The target is adenosylcobinamide kinase from Clostridia, possibly a single domain of it: MKMVIGGAYQGKTDYAKQAYPNLVWSDGASCDLKDIFSCSGIVHFEEFVRRWIRENKAEHATDLAEQILQENPDLIVVTAEVGYGLVPVDAFERQYREAVGRICTNLAACADRVDRVQCGIGIRIK

The starting design is a 94-residue minibinder: SRRMIELAEEFLSLYRGYDPGFYREIKENSFKYVEKLSKMRNPSLEELLAVLQQMRDGYAAIVEKYSSLLSEEDIEDFFSNVNAFSRNLAAVFQ

A model of the two together, with the target as the first chain:
């Protein structure tokens, strides 16, 4: 598993598409939720998690991460950095923030490469 | 440096036809940080990224101020161009 992380508009998707050319990318904002277990790469993974939590319970986030690692271990994940800054007031947004943070921590622990993209510049951090 | 000024002018050329106030503020922000970068000596990548992040934050504030004049596609393209400009500026320190 490989990961590319970064804030909004930092260029993480462009960086990932250049680093892993010829991949077919699923869009986490719009793909079929089951596609996570078979796709080669996913962009907007944080939006995939948001959609998944709306149909499942946030408390099952660790189970999702374990299932992804078991069923699609070669997946390349492009995701927003979450879990820093002010705690959201809305209860769903707090659950989402915690869930995506937990999933990404578990995925990153098992990833063989993690790149962080800032100002269009990618840096390998794992 | 001369190279950084050239890079800023290339970036700014993409926005010369936009709202005059928007163009003026983008230009001011660009040259503010070109000047700041030009004074750095042997910066680490971390030091370069910190200044480039400040420049990006300045652009983000300006984009928000003029957001009624910009489509979502305009904003996406703008930050794509900012990222290219930032990469080119960082490359000057190779």
């Amino acid at each position: 598993m490989k990961m590319v992380i970064g804030g909004a508009y930092q260029g993480k998707t462009d960086y990932a598409k250049q680093a892993y050319p010829n991949l077919v990318w699923s869009d986490g904002a719009s793909c079929d939720l089951k596609d996570i277990f078979s796709c080669s790469g996913i962009v907007h993974f944080e939006e995939f998690v948001r959609r998944w939590i709306r149909e499942n319970k946030a408390e099952h986030a660790t189970d999702l991460a374990e299932q992804i690692l078991q069923e699609n271990p070669d997946l390349i994940v492009v995701t927003a950095e979450v879990g820093y800054g002010l705690v959201p007031v809305d209860a769903f947004e707090r659950q989402y923030r915690e869930a995506v943070g937990r999933i990404c921590t578990n995925l990153a622990a098992c990833a063989d490469r993690v790149d962080r993209v800032q100002c269009g510049i990618g840096i390998r951090i794992k | 440096s001369r190279r950084m000024i050239e890079l800023a002018e290339e970036f700014l050329s993409l926005y010369r036809g936009y709202d005059p106030g928007f163009y003026r503020e983008i230009k001011e922000n660009s040259f503010k940080y070109v000047e700041k970068l030009s004074k750095m000596r042997n910066p680490s990548l971390e030091e370069l990224l910190a200044v480039l992040q400040q420049m990006r934050d300045g652009y983000a504030a300006i984009v928000e101020k003029y957001s009624s004049l910009l489509s979502e596609e305009d904003i996406e393209d703008f930050f794509s161009n900012v990222n290219a400009f930032s990469r080119n500026l960082a490359a000057v320190f190779q």

The site combines target loop residues Y9, Q10, G11, C119 and G120 with strand residues Q118, I121 and I123, and D14 in a helix. The binder meets it with helices 3 and 4. Every structure and every effect on binding described here is computed rather than measured.

Q: Can I order L49V+L52W without worrying about losing binding?

A: No, predicted binding drops sharply. On helix 3, L49 rests against target I121 and I123, and L52 against C119. The variant has no reliable modelled placement, but shortening one leucine while enlarging the other plausibly spoils a close hydrophobic fit.

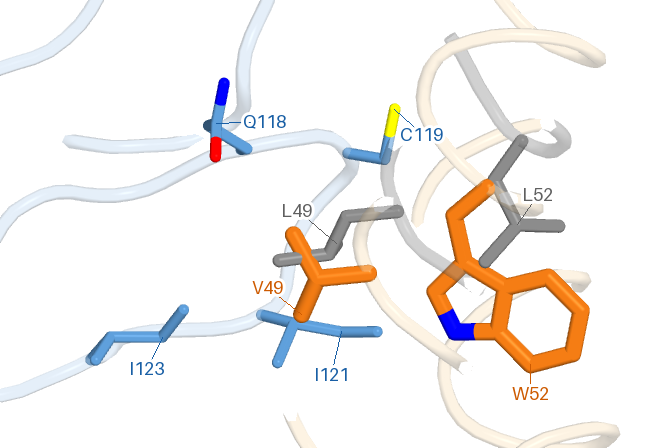
L49V+L52W near target Q118, C119, I121 and I123, with old side chains gray, new ones orange and target residues blue. Dashes in these pictures mark polar contacts in a single prediction; the text follows the consensus of the predictions, so the two can differ.

Q: Does L49Y+N83Q gain or lose affinity compared with the best design so far?

A: It loses a great deal of predicted affinity. N83, on helix 4, hydrogen-bonds to the backbones of target Y9 and G120, bridging both loops. Glutamine may be too long for that bridge, or tyrosine too bulky beside the target's isoleucines. With no trustworthy model of the complex, both remain guesses.

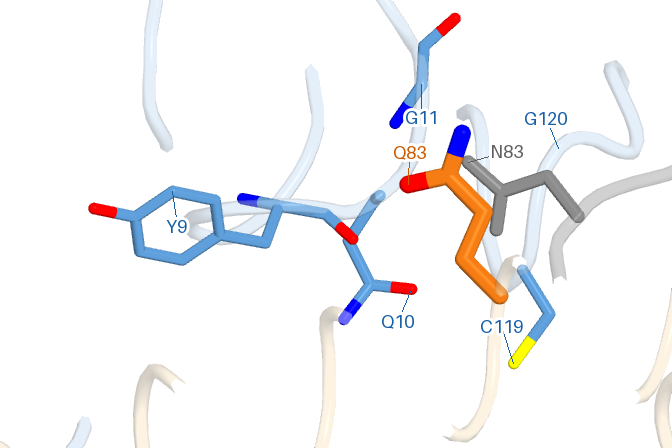
N83Q with target Y9, Q10, G11, C119 and G120.

Q: Should I prioritize L52D+F79Y+R87Y when choosing which binders to make?

A: No, expected binding falls steeply, and the variant finds no convincing position on the target. Aspartate puts charge where leucine covered target C119. On helix 4, F79 lay against target Y9 and R87 hydrogen-bonded to the G120 backbone, so any of the three edits could be costly.

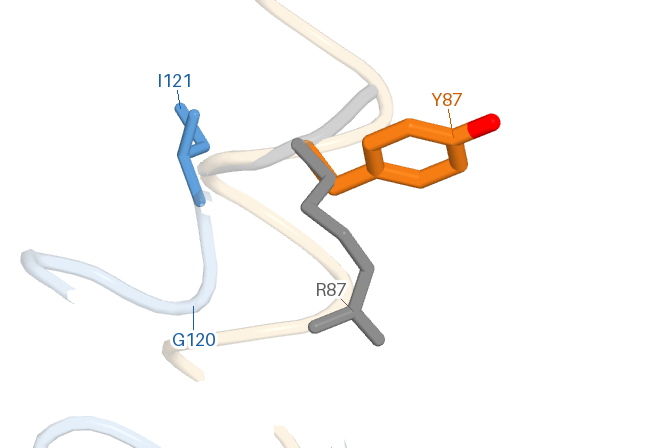
R87Y by target G120 and I121, with the variant laid onto the earlier design's pose.

Q: Is L45K+E76R+A90E an improvement or a regression?

A: A large predicted regression. L45 on helix 3 touched target I123, while on helix 4, E76 touched Y9 and A90 grazed I121. New charges beside two isoleucines may be unwelcome, and position 76 reverses its charge, but the new placement is too uncertain to read.

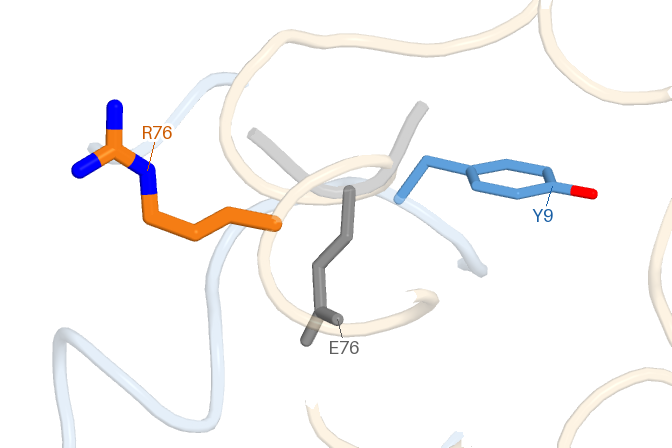
E76R beside target Y9.

Q: How should E76M+R87Q rank against the best design so far?

A: Below it, by prediction. M76 still touches target Y9, and Q87 keeps both the contact with G120 and the hydrogen bond to its backbone. Two charges are gone, but the contacts themselves do not explain the loss.

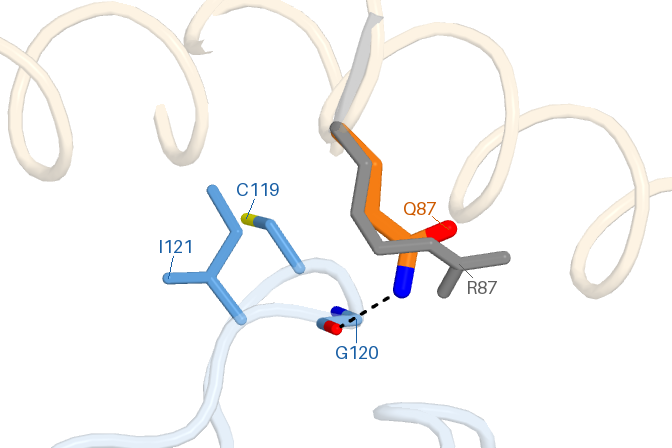
R87Q with target C119, G120 and I121.

Q: Can I order R56E+N83H and expect to keep binding?

A: No, modelled binding drops. On helix 3, R56 hydrogen-bonded to the target's A8 backbone and touched Q10 and C119; glutamate keeps only C119. H83 adds contact with Q10 and still bonds to the Y9 backbone, but no longer to that of G120. Binder F79 also leaves Y9. The broken bridge between the loops is a plausible cause, though neither edit is isolated.

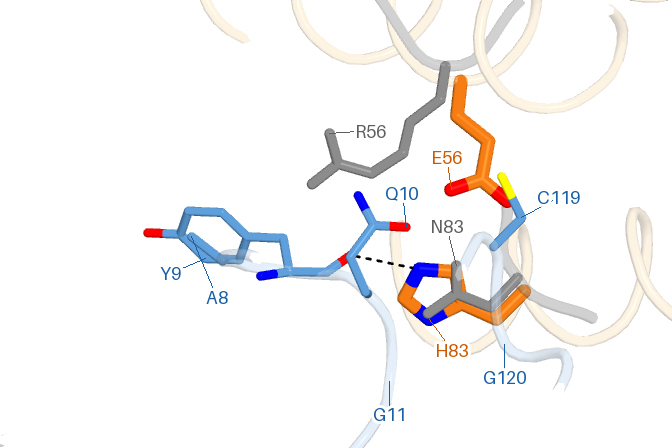
N83H+R56E with target A8, Y9, Q10, G11, C119 and G120.

Q: Does A61K+V82L+S86A gain or lose affinity?

A: It is predicted to lose heavily. Positions 61, on helix 3, and 82, on helix 4, have no lasting target contact before or after. S86 sat against target C119, whereas alanine only brushes C119 and I121. Binder N83 and R87 both lose their hydrogen bonds to the G120 backbone, suggesting that helix 4 sits differently.

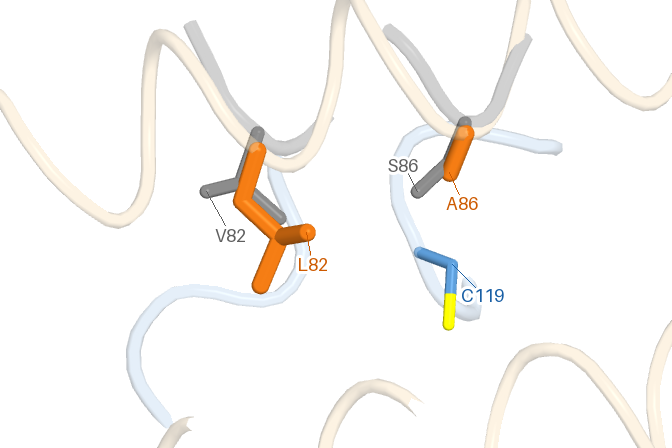
S86A+V82L near target C119.

Q: Does L45E+E76D deserve priority?

A: No, computed binding falls a long way. E45 still touches target I123, and D76 trades packing against Y9 for a hydrogen bond to it. Placing a carboxylate against isoleucine may cost more in lost hydration than the new bond repays.

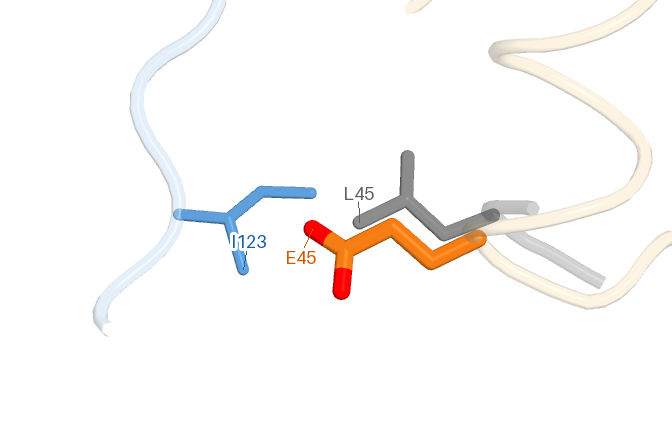
L45E beside target I123.

Q: For binding, is R56A+V82L an improvement or a regression?

A: A predicted improvement, and it becomes the best design so far. Alanine gives up arginine's hydrogen bond to the target A8 backbone and its contact with Q10, and only skims C119. L82 makes no consistent target contact. The contacts do not account for the gain; perhaps a long, flexible arginine is costly to hold in place, or leucine steadies the binder's helices. Both edits carry forward.

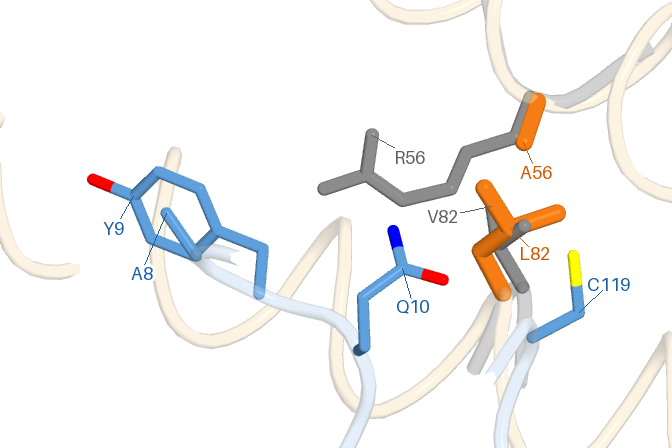
R56A+V82L with target A8, Y9, Q10 and C119.

Q: Where does F79S+S86F rank against the best design so far?

A: Far below it in predicted binding. S79 still touches target Y9 and adds a hydrogen bond to its backbone, while F86 keeps the contact with C119. Serine probably cannot replace a broad ring against tyrosine, and phenylalanine may crowd the space at 86.

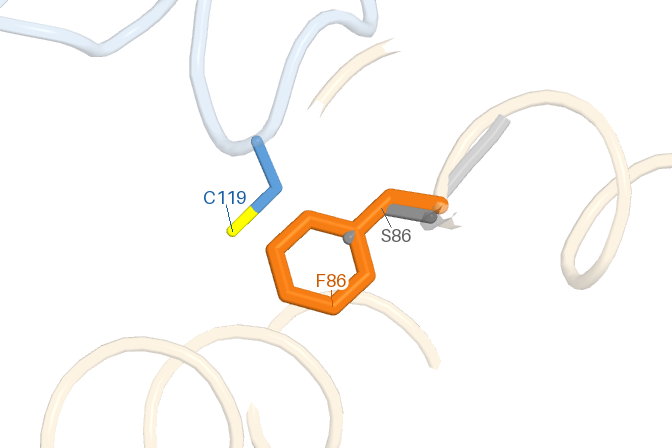
S86F beside target C119.

Q: Can I order Q53I+I75T without risking binding?

A: Yes, predicted binding holds about steady. On helix 3, I53 keeps glutamine's contact with target C119 but loses its hydrogen bond to Q118. On helix 4, T75 settles against Y9, which I75 by now hardly reaches. Binder L49 picks up Q118 while L52 leaves C119. These gains and losses may cancel, and the edits are not kept.

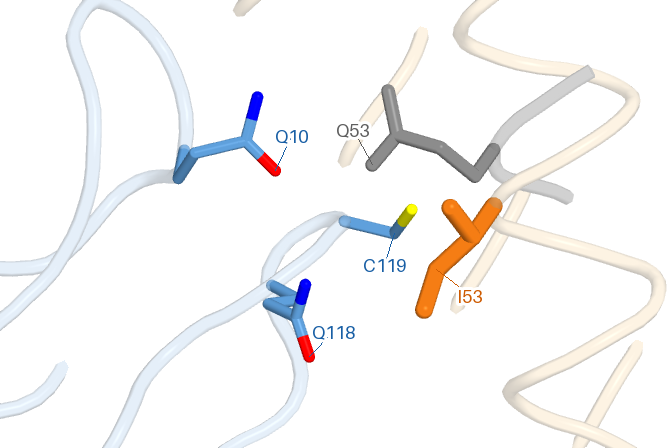
Q53I with target Q10, Q118 and C119.

Q: Does L52R+Q53A+F79A gain or lose affinity?

A: Predicted affinity falls sharply, with no dependable model of the complex. Arginine brings charge to the position facing target C119, while the alanines remove the amide that bonded to Q118 and the ring that met Y9. Since the previous variant tolerates losing the Q118 bond, positions 52 and 79 are the likelier culprits.

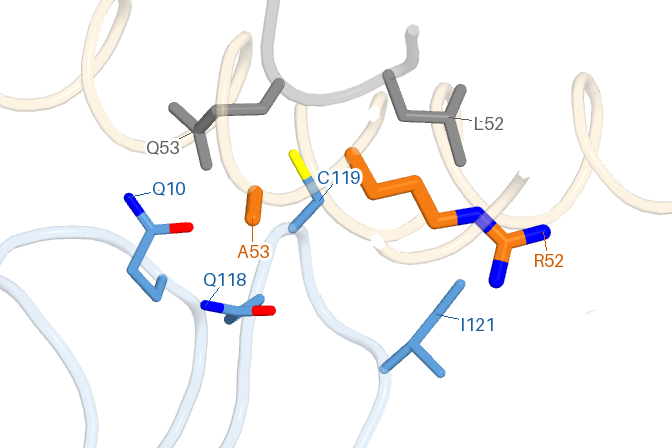
L52R+Q53A with target Q10, Q118, C119 and I121.

Q: Should I prioritize L45M+A56H+A60E?

A: Yes, expected binding rises, and these three helix 3 edits join the best design so far. M45 keeps a nonpolar contact with target I123. H56 rests on C119, which alanine only skimmed, and E60 just reaches Q10, where alanine had no regular contact. Binder L49 shifts from I123 to Q118. Better coverage of C119 may help, but no edit can be credited alone.

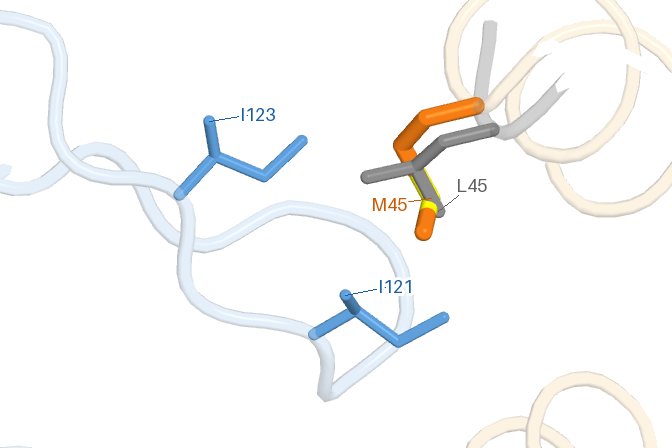
L45M near target I121 and I123.

Q: Is H56T+E60M+F79L an improvement or a regression?

A: A large regression in the prediction. T56 scarcely reaches target C119, M60 touches Y9 instead of grazing Q10, and L79 stays against Y9. Binder Q53 gains a hydrogen bond to Q10, but N83 loses its bond to the Y9 backbone. That loss and the missing aromatic ring at 79 may outweigh the new contacts.

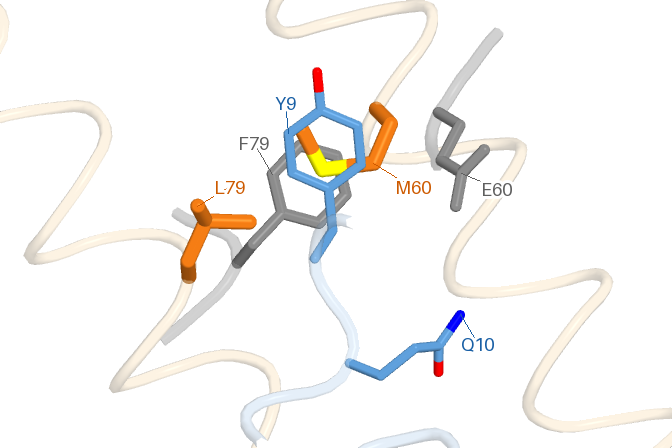
F79L+E60M with target Y9 and Q10.

Q: How should E60I+F79P+A90I rank against the best design so far?

A: Far below it, as modelled. I60 loses the faint contact with target Q10, I90 meets I121 more fully than alanine did, and P79 still touches Y9. Proline, however, lacks both an aromatic ring and a backbone NH, so it may weaken the packing and distort helix 4.

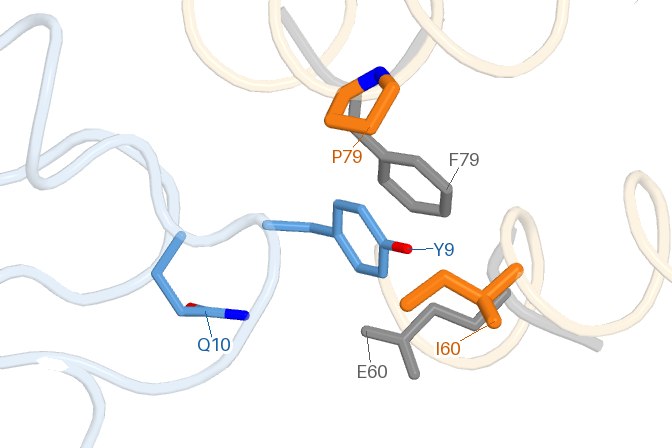
F79P+E60I with target Y9 and Q10.

Q: Can I order E76L+R87D without worrying about losing binding?

A: No, binding is predicted to drop. L76 touches target Y9, which E76 no longer does consistently, and binder N83 gains contact with Q10. But D87 loses the hydrogen bond to the G120 backbone and only brushes C119, G120 and I121. A short, acidic side chain probably suits this loop less well than arginine.

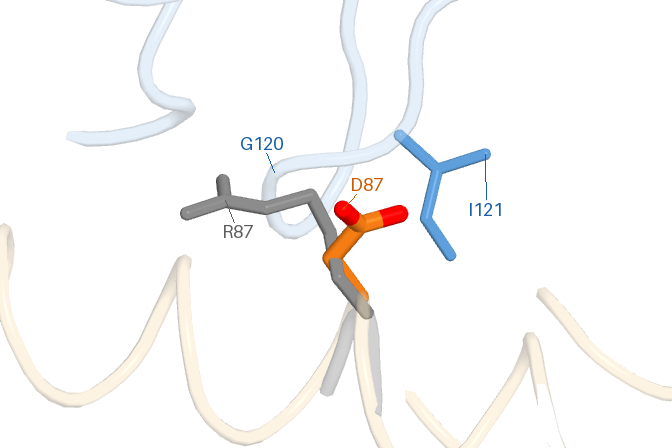
R87D near target G120 and I121.

The best design overall carries L45M+R56H+A60E+V82L. It is predicted to bind better than the start, with a confidently modelled interface.

Its sequence is: SRRMIELAEEFLSLYRGYDPGFYREIKENSFKYVEKLSKMRNPSMEELLAVLQQMHDGYEAIVEKYSSLLSEEDIEDFFSNLNAFSRNLAAVFQ

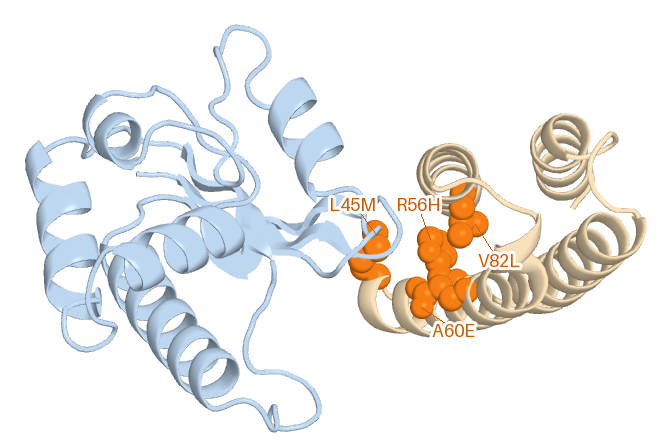
The final complex, with the target pale blue, the binder pale orange and side chains that differ from the start as orange spheres.

So what does this target want? Because edits always come in groups, each preference is an inference. On helix 3, the predictions favor medium-sized nonpolar side chains: methionine or leucine at 45 against target I123, leucine at 49 against Q118 and I121, and leucine at 52 against C119. Binder Q53 and H56 also cover C119, though these positions are more forgiving: isoleucine at 53 and alanine at 56 each appear in a variant that holds or gains predicted binding.

On helix 4, the predictions favor phenylalanine at 79 against target Y9, a small serine at 86 against C119, and side chains that hydrogen-bond to the loop backbones: N83 to Y9 and G120, and R87 to G120. Every variant that alters one of these four positions fares worse, as does every one that alters binder E76, although its contacts do not show why.

The predictions argue against charge at 45 or 52, large rings at 49, 52 or 86, and proline within helix 4. They also caution against choosing an edit just because it adds a hydrogen bond, since several variants gain one and still lose predicted binding.